# Designing a minibinder against YhaK

The target was YhaK, a redox-sensitive bicupin of the pirin superfamily from Bacteroidota, and the sequence used may represent one domain of it. Its site consisted mostly of β-strands, with a hydrophobic face, an exposed strand edge and surrounding loops.

Target sequence: MFPNKRNVTPRYDQQTFRAEERRNQFQQILSPDPTDAGVWIHQDAWFHLADFEAGFAADYQVKKSGNGVYVFVLEGDATVGGQALHRRDGLGLWDTDGFTVQATSNARLLLMEVPMSL

Starting binder, 72 residues: RISAFKYRSDDIPLNKAKDSPEEIFEEAFGALIELARYLEDNDDDDDEELKFFMKLVNSALYQLFEILLSSL

This is the structural model for those sequences.
């Protein structure tokens, strides 16, 4: 259950995320820089969407040293950091500067890079 | 070597692609809440890998909570 209180700045209601901008690439949808693409947040966090066609692969670069990344498979199948993932699988990765994402079928992924608080 | 931990969520609707940021964030939040409950129930003070994974999950939940609270 979410709190009843609302903030008055509806940031993501004003954003348009075009599907073409995530086809075989990482589409940034959240970042700590208010002048960058995506929803703005105060934390050192970056969220990306990716719609990879079967066989497509790309490397994700961790934006801030020491951050972890949680990868969630919304659709399809992929290997992430050498781990096979299927729909509804999530994978947390840390102690790395990046990792490879490879779709094994047409896949949709959410990547959430977040600060690791000791 | 990459430190990693895998978990499969049970609560996602089967037949609909999520296209809106709100729906995607809500789906991710639900999945991570389920995971956090699982990790809490299976906590092991001697498992360092699990402890780092719990930190990652809690951080991701915090970010999602901030986003979803600001929209509600």
């Amino acid at each position: 259950m979410f709190p009843n209180k609302r903030n008055v700045t509806p940031r993501y209601d004003q954003q348009t995320f075009r599907a073409e901008e995530r086809r075989n690439q990482f589409q940034q949808i959240l970042s700590p820089d208010p002048t960058d693409a995506g929803v703005w947040i105060h934390q050192d966090a970056w969220f990306h969407l990716a719609d990879f066609e079967a066989g497509f692969a790309a490397d994700y670069q961790v934006k801030k040293s020491g951050n972890g990344v949680y990868v969630f498979v919304l659709e399809g199948d992929a290997t992430v950091g050498g781990q096979a993932l299927h729909r509804r699988d999530g994978l947390g990765l840390w102690d790395t500067d990046g990792f490879t994402v490879q779709a094994t079928s047409n896949a949709r992924l959410l990547l959430m890079e977040v600060p690791m608080s000791l | 070597r990459i430190s990693a931990f895998k978990y499969r969520s049970d609560d996602i609707p089967l037949n609909k692609a999520k296209d809106s940021p709100e729906e995607i964030f809500e789906e991710a939040f639900g999945a991570l809440i389920e995971l956090a409950r699982y990790l809490e129930d299976n906590d092991d003070d001697d498992d360092e890998e699990l402890k780092f994974f719990m930190k990652l999950v809690n951080s991701a939940l915090y970010q999602l909570f901030e986003i979803l609270l600001s929209s509600l």

All structures were computed, and the effect of each sequence change was inferred from those predictions without any measurement.

The binder's N-terminal strand paired with target residues Arg88 to Trp94, while its two helices covered a surface including target Phe47, Tyr70, Phe72, Met112 and Val114. Each mutant was built from, and compared with, the best design so far, called the template. Residues below belong to the binder unless assigned to the target.

## The helices and the hydrophobic face

The first mutant carried tryptophan in place of Glu49, tyrosine in place of Phe53 and leucine in place of Lys55. It was a much poorer predicted binder, with no reliable placement on the target. Phe53 had rested against target Tyr70, Gly92 and Trp94, where an added hydroxyl may have been hard to accommodate. The other two residues had only grazed the target, though their replacements could also have contributed.

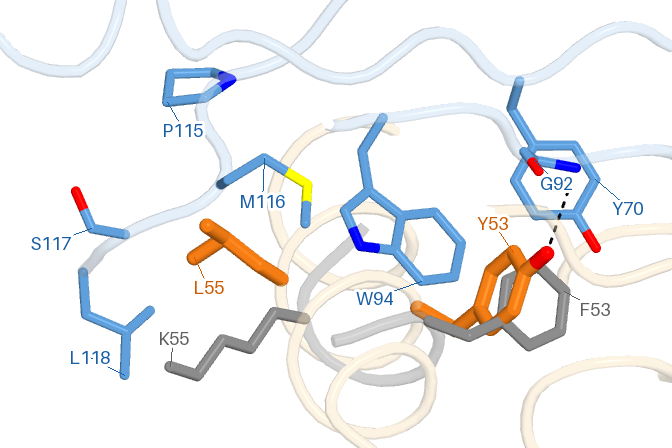
Tyrosine in place of Phe53 and leucine in place of Lys55 near target Tyr70, Trp94 and Met116, with old side chains gray, new ones orange and target residues blue. Each close-up shows one of several predicted models, with close polar atoms joined by dashes; the text goes by what most predictions agree on, which may be fewer bonds.

With arginine in place of Lys6, alanine in place of Leu56, glutamine in place of Ser59 and glutamate in place of Leu64, predicted binding was far weaker. Again no convincing complex formed. Leu56 had filled a patch including target Tyr70, Val114 and Met116, and Leu64 had touched target Phe47 and Met112. Shrinking one and charging the other probably undermined this nonpolar core.

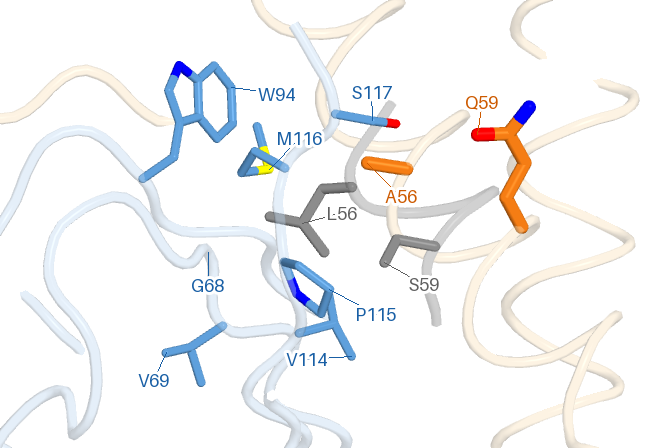
Alanine in place of Leu56 and glutamine in place of Ser59, laid onto the template's pose near target Val69, Val114 and Pro115.

Phenylalanine in place of Ala28, aspartate in place of Glu49, methionine in place of Leu56 and histidine in place of Ser70 were together predicted to be very harmful. Residue 28 traded target Met112 for target Phe72, Leu74 and Leu110, while Met56 reached only target Val114 and Pro115. Ala31 also lost target Phe72, suggesting that the bulky new ring kept the first helix from seating closely.

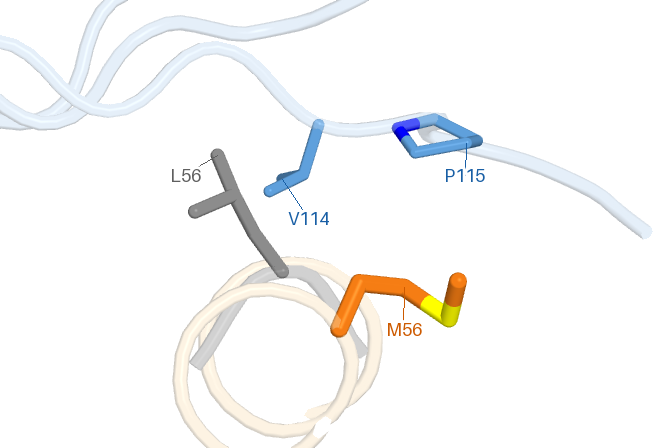
Methionine in place of Leu56 beside target Val114 and Pro115, with the old binder laid onto the new pose.

The next mutant had lysine in place of Glu22, serine in place of Glu27 and alanine in place of Leu64. It was a poorer predicted binder. Lys22 removed a like-charge pairing with target Asp13, but Ala64 lost target Met112 and scarcely reached target Phe47. The lost packing plausibly outweighed any electrostatic relief.

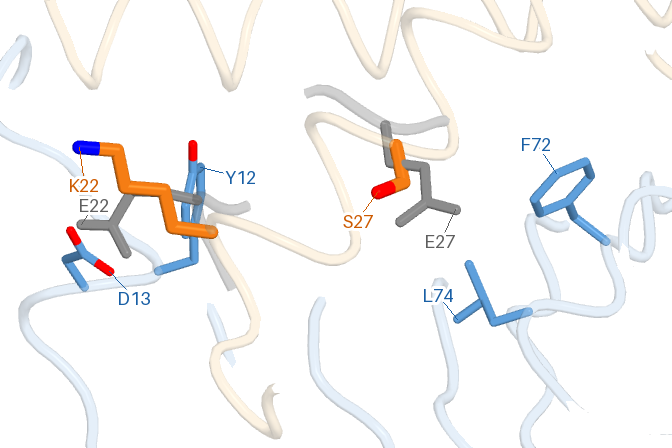
Lysine in place of Glu22 and serine in place of Glu27 near target Tyr12, Asp13, Phe72 and Leu74.

Glutamate in place of Ala60 and tyrosine in place of Phe65 made predicted binding much weaker and left the binder's position uncertain. Phe65 had made no lasting target contact, whereas Ala60 lay just beside target Val114, probably a poor place for a larger, charged group. The starting design remained the template.

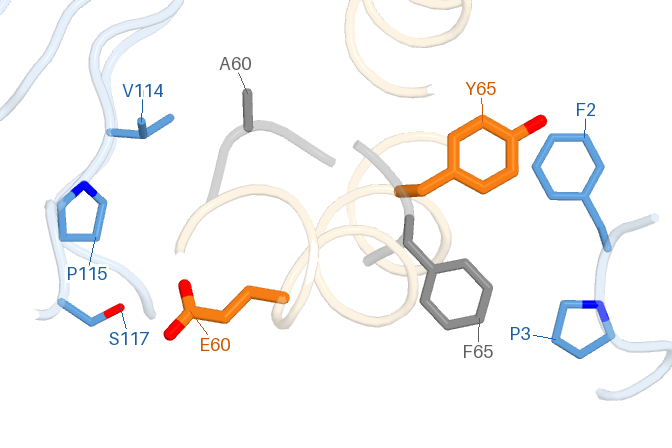
Glutamate in place of Ala60 and tyrosine in place of Phe65, laid onto the template's pose near target Phe2, Val114 and Pro115.

## The strand edge and the rim

Methionine in place of Ala4, valine in place of Pro21 and leucine in place of Ser71 gave a better predicted binder. Ala4 had touched only target Leu91, but the longer, flexible methionine also reached target Gly81, Gln83 and Leu93. Val21 stayed against target Phe17, and Leu71 stayed against target Tyr12 without serine's hydrogen bond. The wider packing at position 4 was a plausible, though not isolated, source of the gain. All three mutations entered the template.

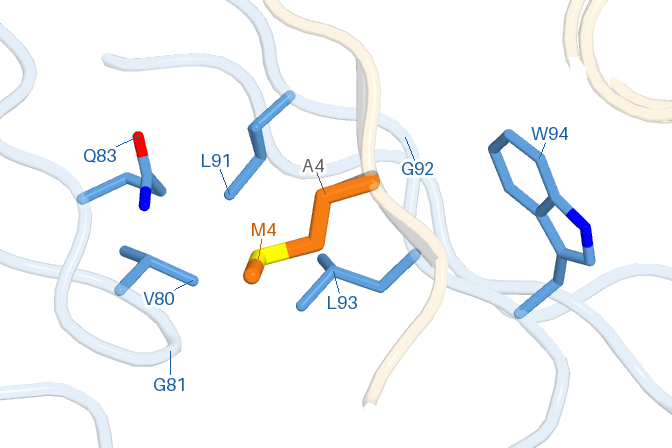
Methionine in place of Ala4 among target Gly81, Gln83, Leu91 and Leu93.

Predicted binding was stronger with lysine in place of Glu49 and leucine in place of Phe53. Both positions still touched target Trp94, while Leu53 gave up target Tyr70 and Gly92. A smaller side chain may have eased crowding, which would fit the earlier tyrosine result, but the contacts alone did not explain the gain. Both mutations were carried forward.

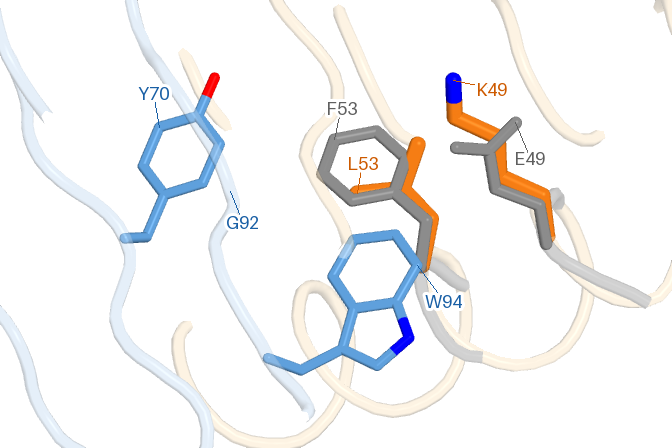
Leucine in place of Phe53 and lysine in place of Glu49 near target Tyr70, Gly92 and Trp94.

Lysine in place of Ser3, tyrosine in place of Lys18, aspartate in place of Glu27 and lysine in place of Ser70 were jointly predicted to be helpful. Lys3 kept the backbone pairing with target Trp94 but lost a hydrogen bond to target Asp95, and Asp27 drew back from target Phe72. Tyr18 exchanged a backbone hydrogen bond to target Arg108 for packing on target Leu74, and Lys70 hydrogen-bonded to the backbone of target Trp40. These new rim contacts may have outweighed the losses. This mutant became the template.

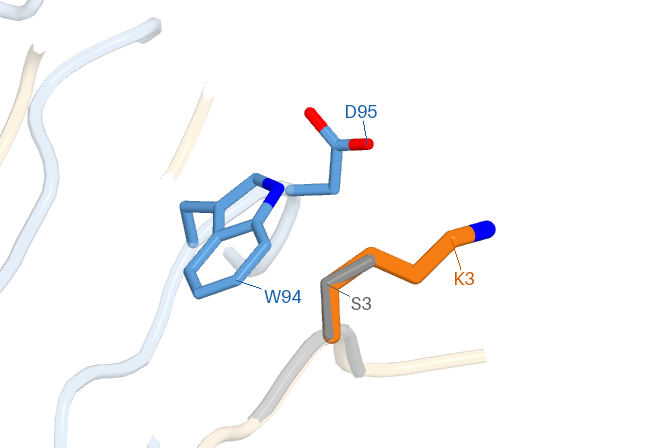
Lysine in place of Ser3 beside target Trp94 and Asp95.

## Around target Trp94, the central face and the flanking loops

A mutant with histidine in place of Lys3, glutamate in place of Phe5, valine in place of Leu32 and asparagine in place of Phe52 was a far poorer predicted binder. Positions 5 and 52 both stopped packing on target Trp94, Val32 lost target Tyr70, and the binder shifted. Glu5 retained its backbone hydrogen bond, suggesting that strand pairing could not make up for lost hydrophobic cover.

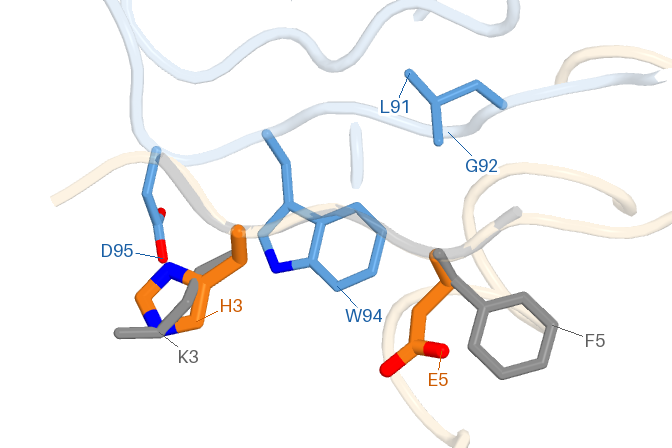
Histidine in place of Lys3 and glutamate in place of Phe5 along target Leu91, Gly92, Trp94 and Asp95.

Histidine in place of Leu32, phenylalanine in place of Leu35 and leucine in place of Phe52 weakened predicted binding greatly. His32 lost target Met112 and only brushed target Tyr70, which Phe35 still touched. Leu52 left target Trp94 for target Leu118 while keeping target Met116, and the pose moved. Both a polar ring in the core and the loss of aromatic packing could have contributed.

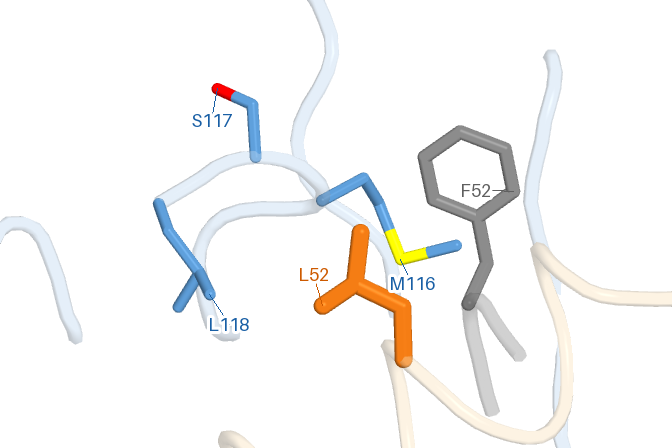
Leucine in place of Phe52 near target Met116 and Leu118, with the old binder laid onto the new pose.

Proline in place of Lys16 and leucine in place of Glu22 were predicted to be harmless, with no clear benefit. The old residues had only skimmed target Arg87 and Tyr12, and the new ones added no firm contact, as might be expected at the periphery. The template was unchanged.

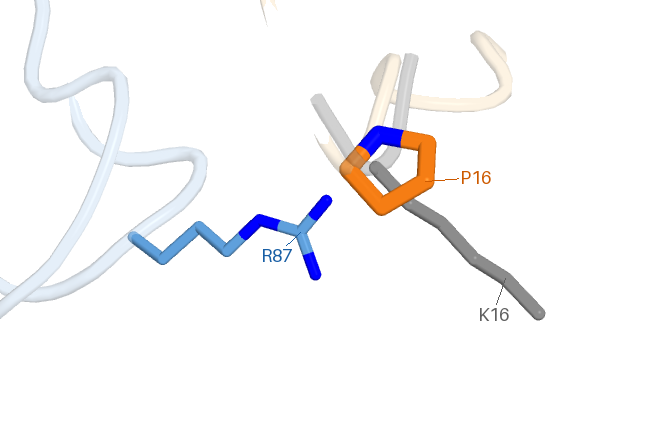
Proline in place of Lys16 near target Arg87.

Isoleucine in place of Phe5, valine in place of Ala60 and alanine in place of Leu69 produced a much poorer predicted binder. Ile5 kept phenylalanine's contacts, and position 69 remained away from the target. Val60 pressed on target Met112 and Val114, while Leu32 lost target Met112 and Leu53 lost target Trp94. Extra bulk at position 60 may have propped the helices away from the surface.

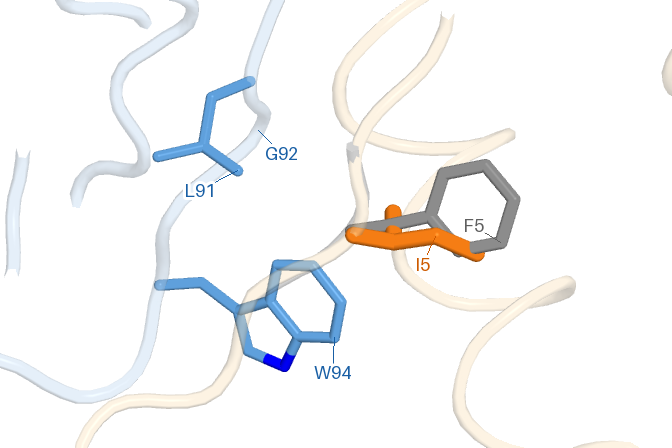
Isoleucine in place of Phe5 beside target Leu91, Gly92 and Trp94.

With glycine in place of Ala31 and tyrosine in place of Leu71, predicted binding was far weaker. Gly31 lost the contact with target Phe72, and glycine also tends to destabilize helices. Tyr71 still lay against target Tyr12, but Ile67 lost target Val39, so either mutation could have been responsible.

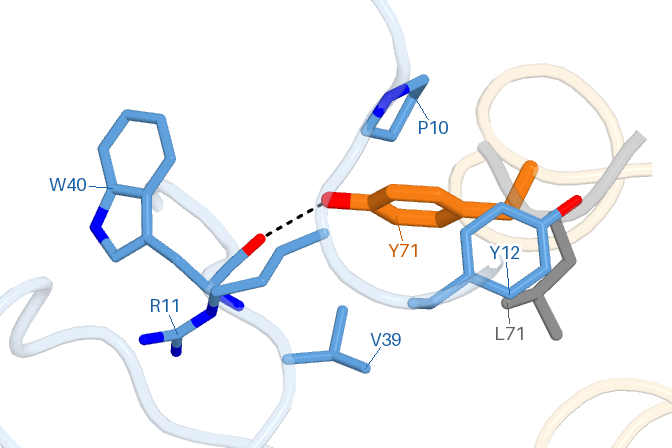
Tyrosine in place of Leu71 near target Tyr12, Val39 and Trp40.

Leucine in place of Lys3, serine in place of Asp10, phenylalanine in place of Lys49 and lysine in place of Ser59 were predicted to be very harmful as a set. No dependable pose emerged. Ser59 had fitted against target Val114 and hydrogen-bonded to the backbone of target Pro115, where a long lysine may have lacked room. The mutant also put an aromatic ring at position 49, as the first mutant had, so the cause stayed ambiguous.

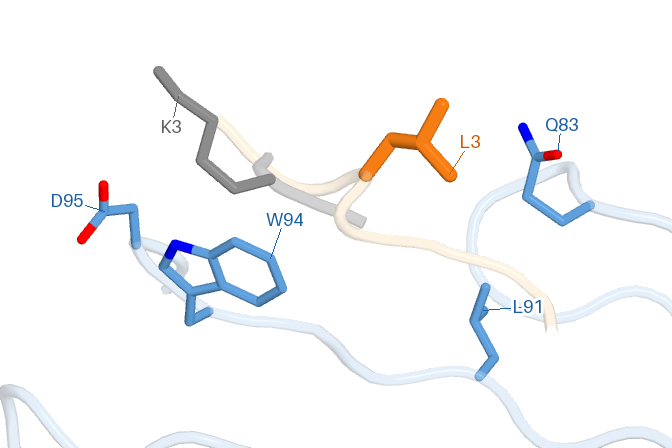
Leucine in place of Lys3, laid onto the template's pose near target Trp94 and Asp95.

Another mutant combined lysine in place of Arg1, methionine in place of Phe25, isoleucine in place of Leu32 and isoleucine in place of Tyr62. It was a much poorer predicted binder. Met25 kept target Ile29 and Phe47 and added target Leu110, but Ile32 lost target Tyr70. Ile62 lost target Leu118 and barely reached target Gln43. Leu56 and Gln63 also shed contacts, suggesting that shape mattered here as well as hydrophobicity.

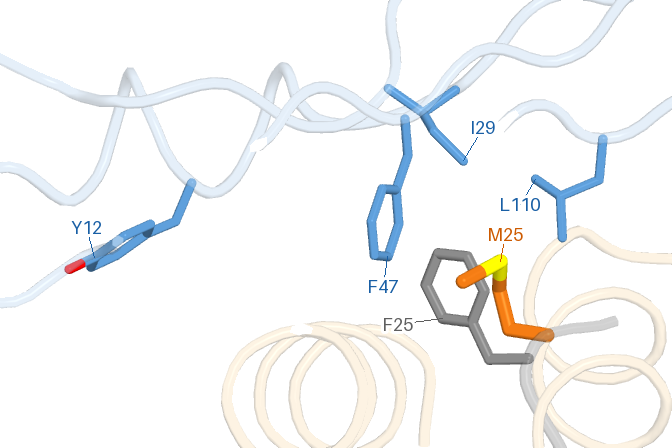
Methionine in place of Phe25 among target Ile29, Phe47 and Leu110.

## Along the paired strand

Histidine in place of Lys3 and phenylalanine in place of Tyr7 left predicted binding about the same, and the template stood. The backbone hydrogen bonds to target Trp94 and Gly90 persisted, and His3 added a hydrogen bond to target Asp95. Histidine was therefore an unlikely culprit in the earlier mutant that contained it.

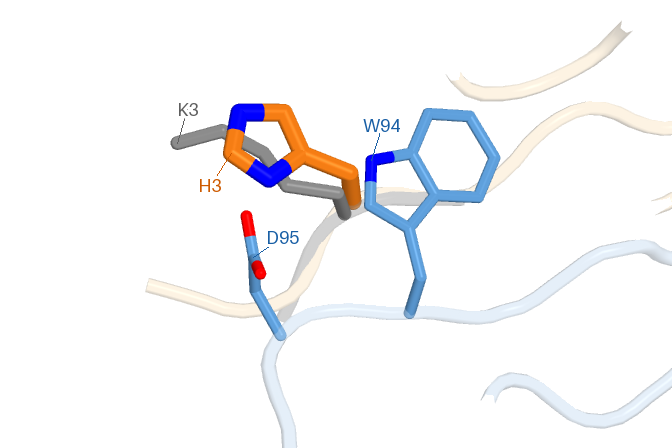
Histidine in place of Lys3 beside target Trp94 and Asp95.

Predicted binding was much weaker with lysine in place of Arg8, proline in place of Ser9 and aspartate in place of Phe52. Proline, which has no backbone NH, lost Ser9's hydrogen bonds to target Arg88. Lys8 lacked the salt bridge to target Asp89, Asp52 no longer touched target Trp94 or Met116, and the binder shifted. Strand pairing and hydrophobic packing probably both suffered.

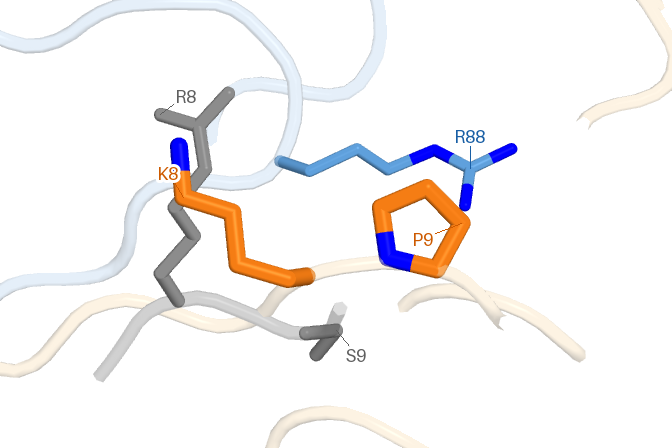
Lysine in place of Arg8 and proline in place of Ser9 beside target Arg88, with the old binder laid onto the new pose.

Lysine in place of Arg8, aspartate in place of Lys49 and alanine in place of Leu69 were predicted to be harmless but offered no gain, and were not kept. Here Lys8 preserved arginine's contacts, including the salt bridge to target Asp89, and Asp49 still touched target Trp94. This pointed away from Lys8 and Ala69 as causes of earlier losses, and suggested that position 49 did not need a positive charge.

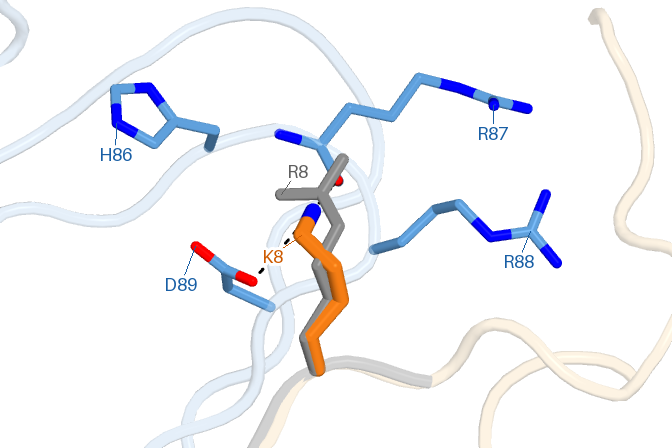
Lysine in place of Arg8 near target Arg87, Arg88 and Asp89.

## The whole interface

The best design carried Lys3, Met4, Tyr18, Val21, Asp27, Lys49, Leu53, Lys70 and Leu71. It was a far better predicted binder than the start, with a confidently modelled interface.

Final binder: RIKMFKYRSDDIPLNKAYDSVEEIFEDAFGALIELARYLEDNDDDDDEKLKFLMKLVNSALYQLFEILLKLL

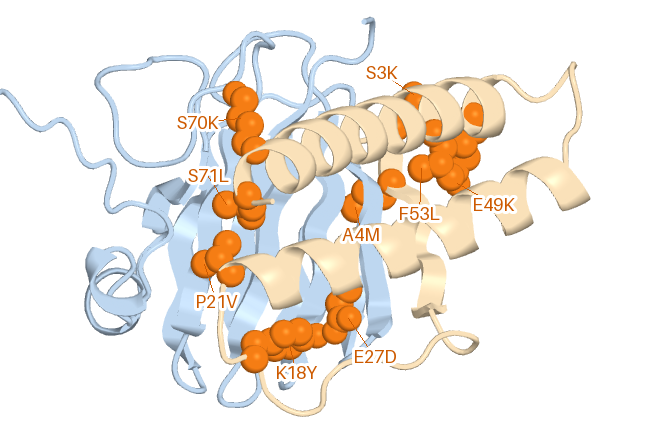
The final complex, with the target pale blue, the binder pale orange and side chains that differ from the start as orange spheres.

Because mutations came in groups, preferences at single positions remained inferences. The predictions favored an unbroken strand from position 3 to 9 paired with the target's edge, with a long nonpolar side chain at 4, a positive charge at 8 and no proline at 9. They favored Phe5 and Phe52 against target Trp94, joined by leucine at 53.

On the central face, they favored Phe25 and leucines at 32, 56 and 64, with small residues between them: alanine at 28, 31 and 60, and serine at 59. Gln63 and Tyr62 covered the area around target Gln43, and the favored rim included Tyr18, Lys70 and Leu71. Positions 16, 22 and 69 appeared tolerant, and 49 accepted either charge. The changes to avoid, on these predictions, were charged or polar groups in the nonpolar core, shortened or reshaped core leucines, and added bulk where the helices lay closest to the target.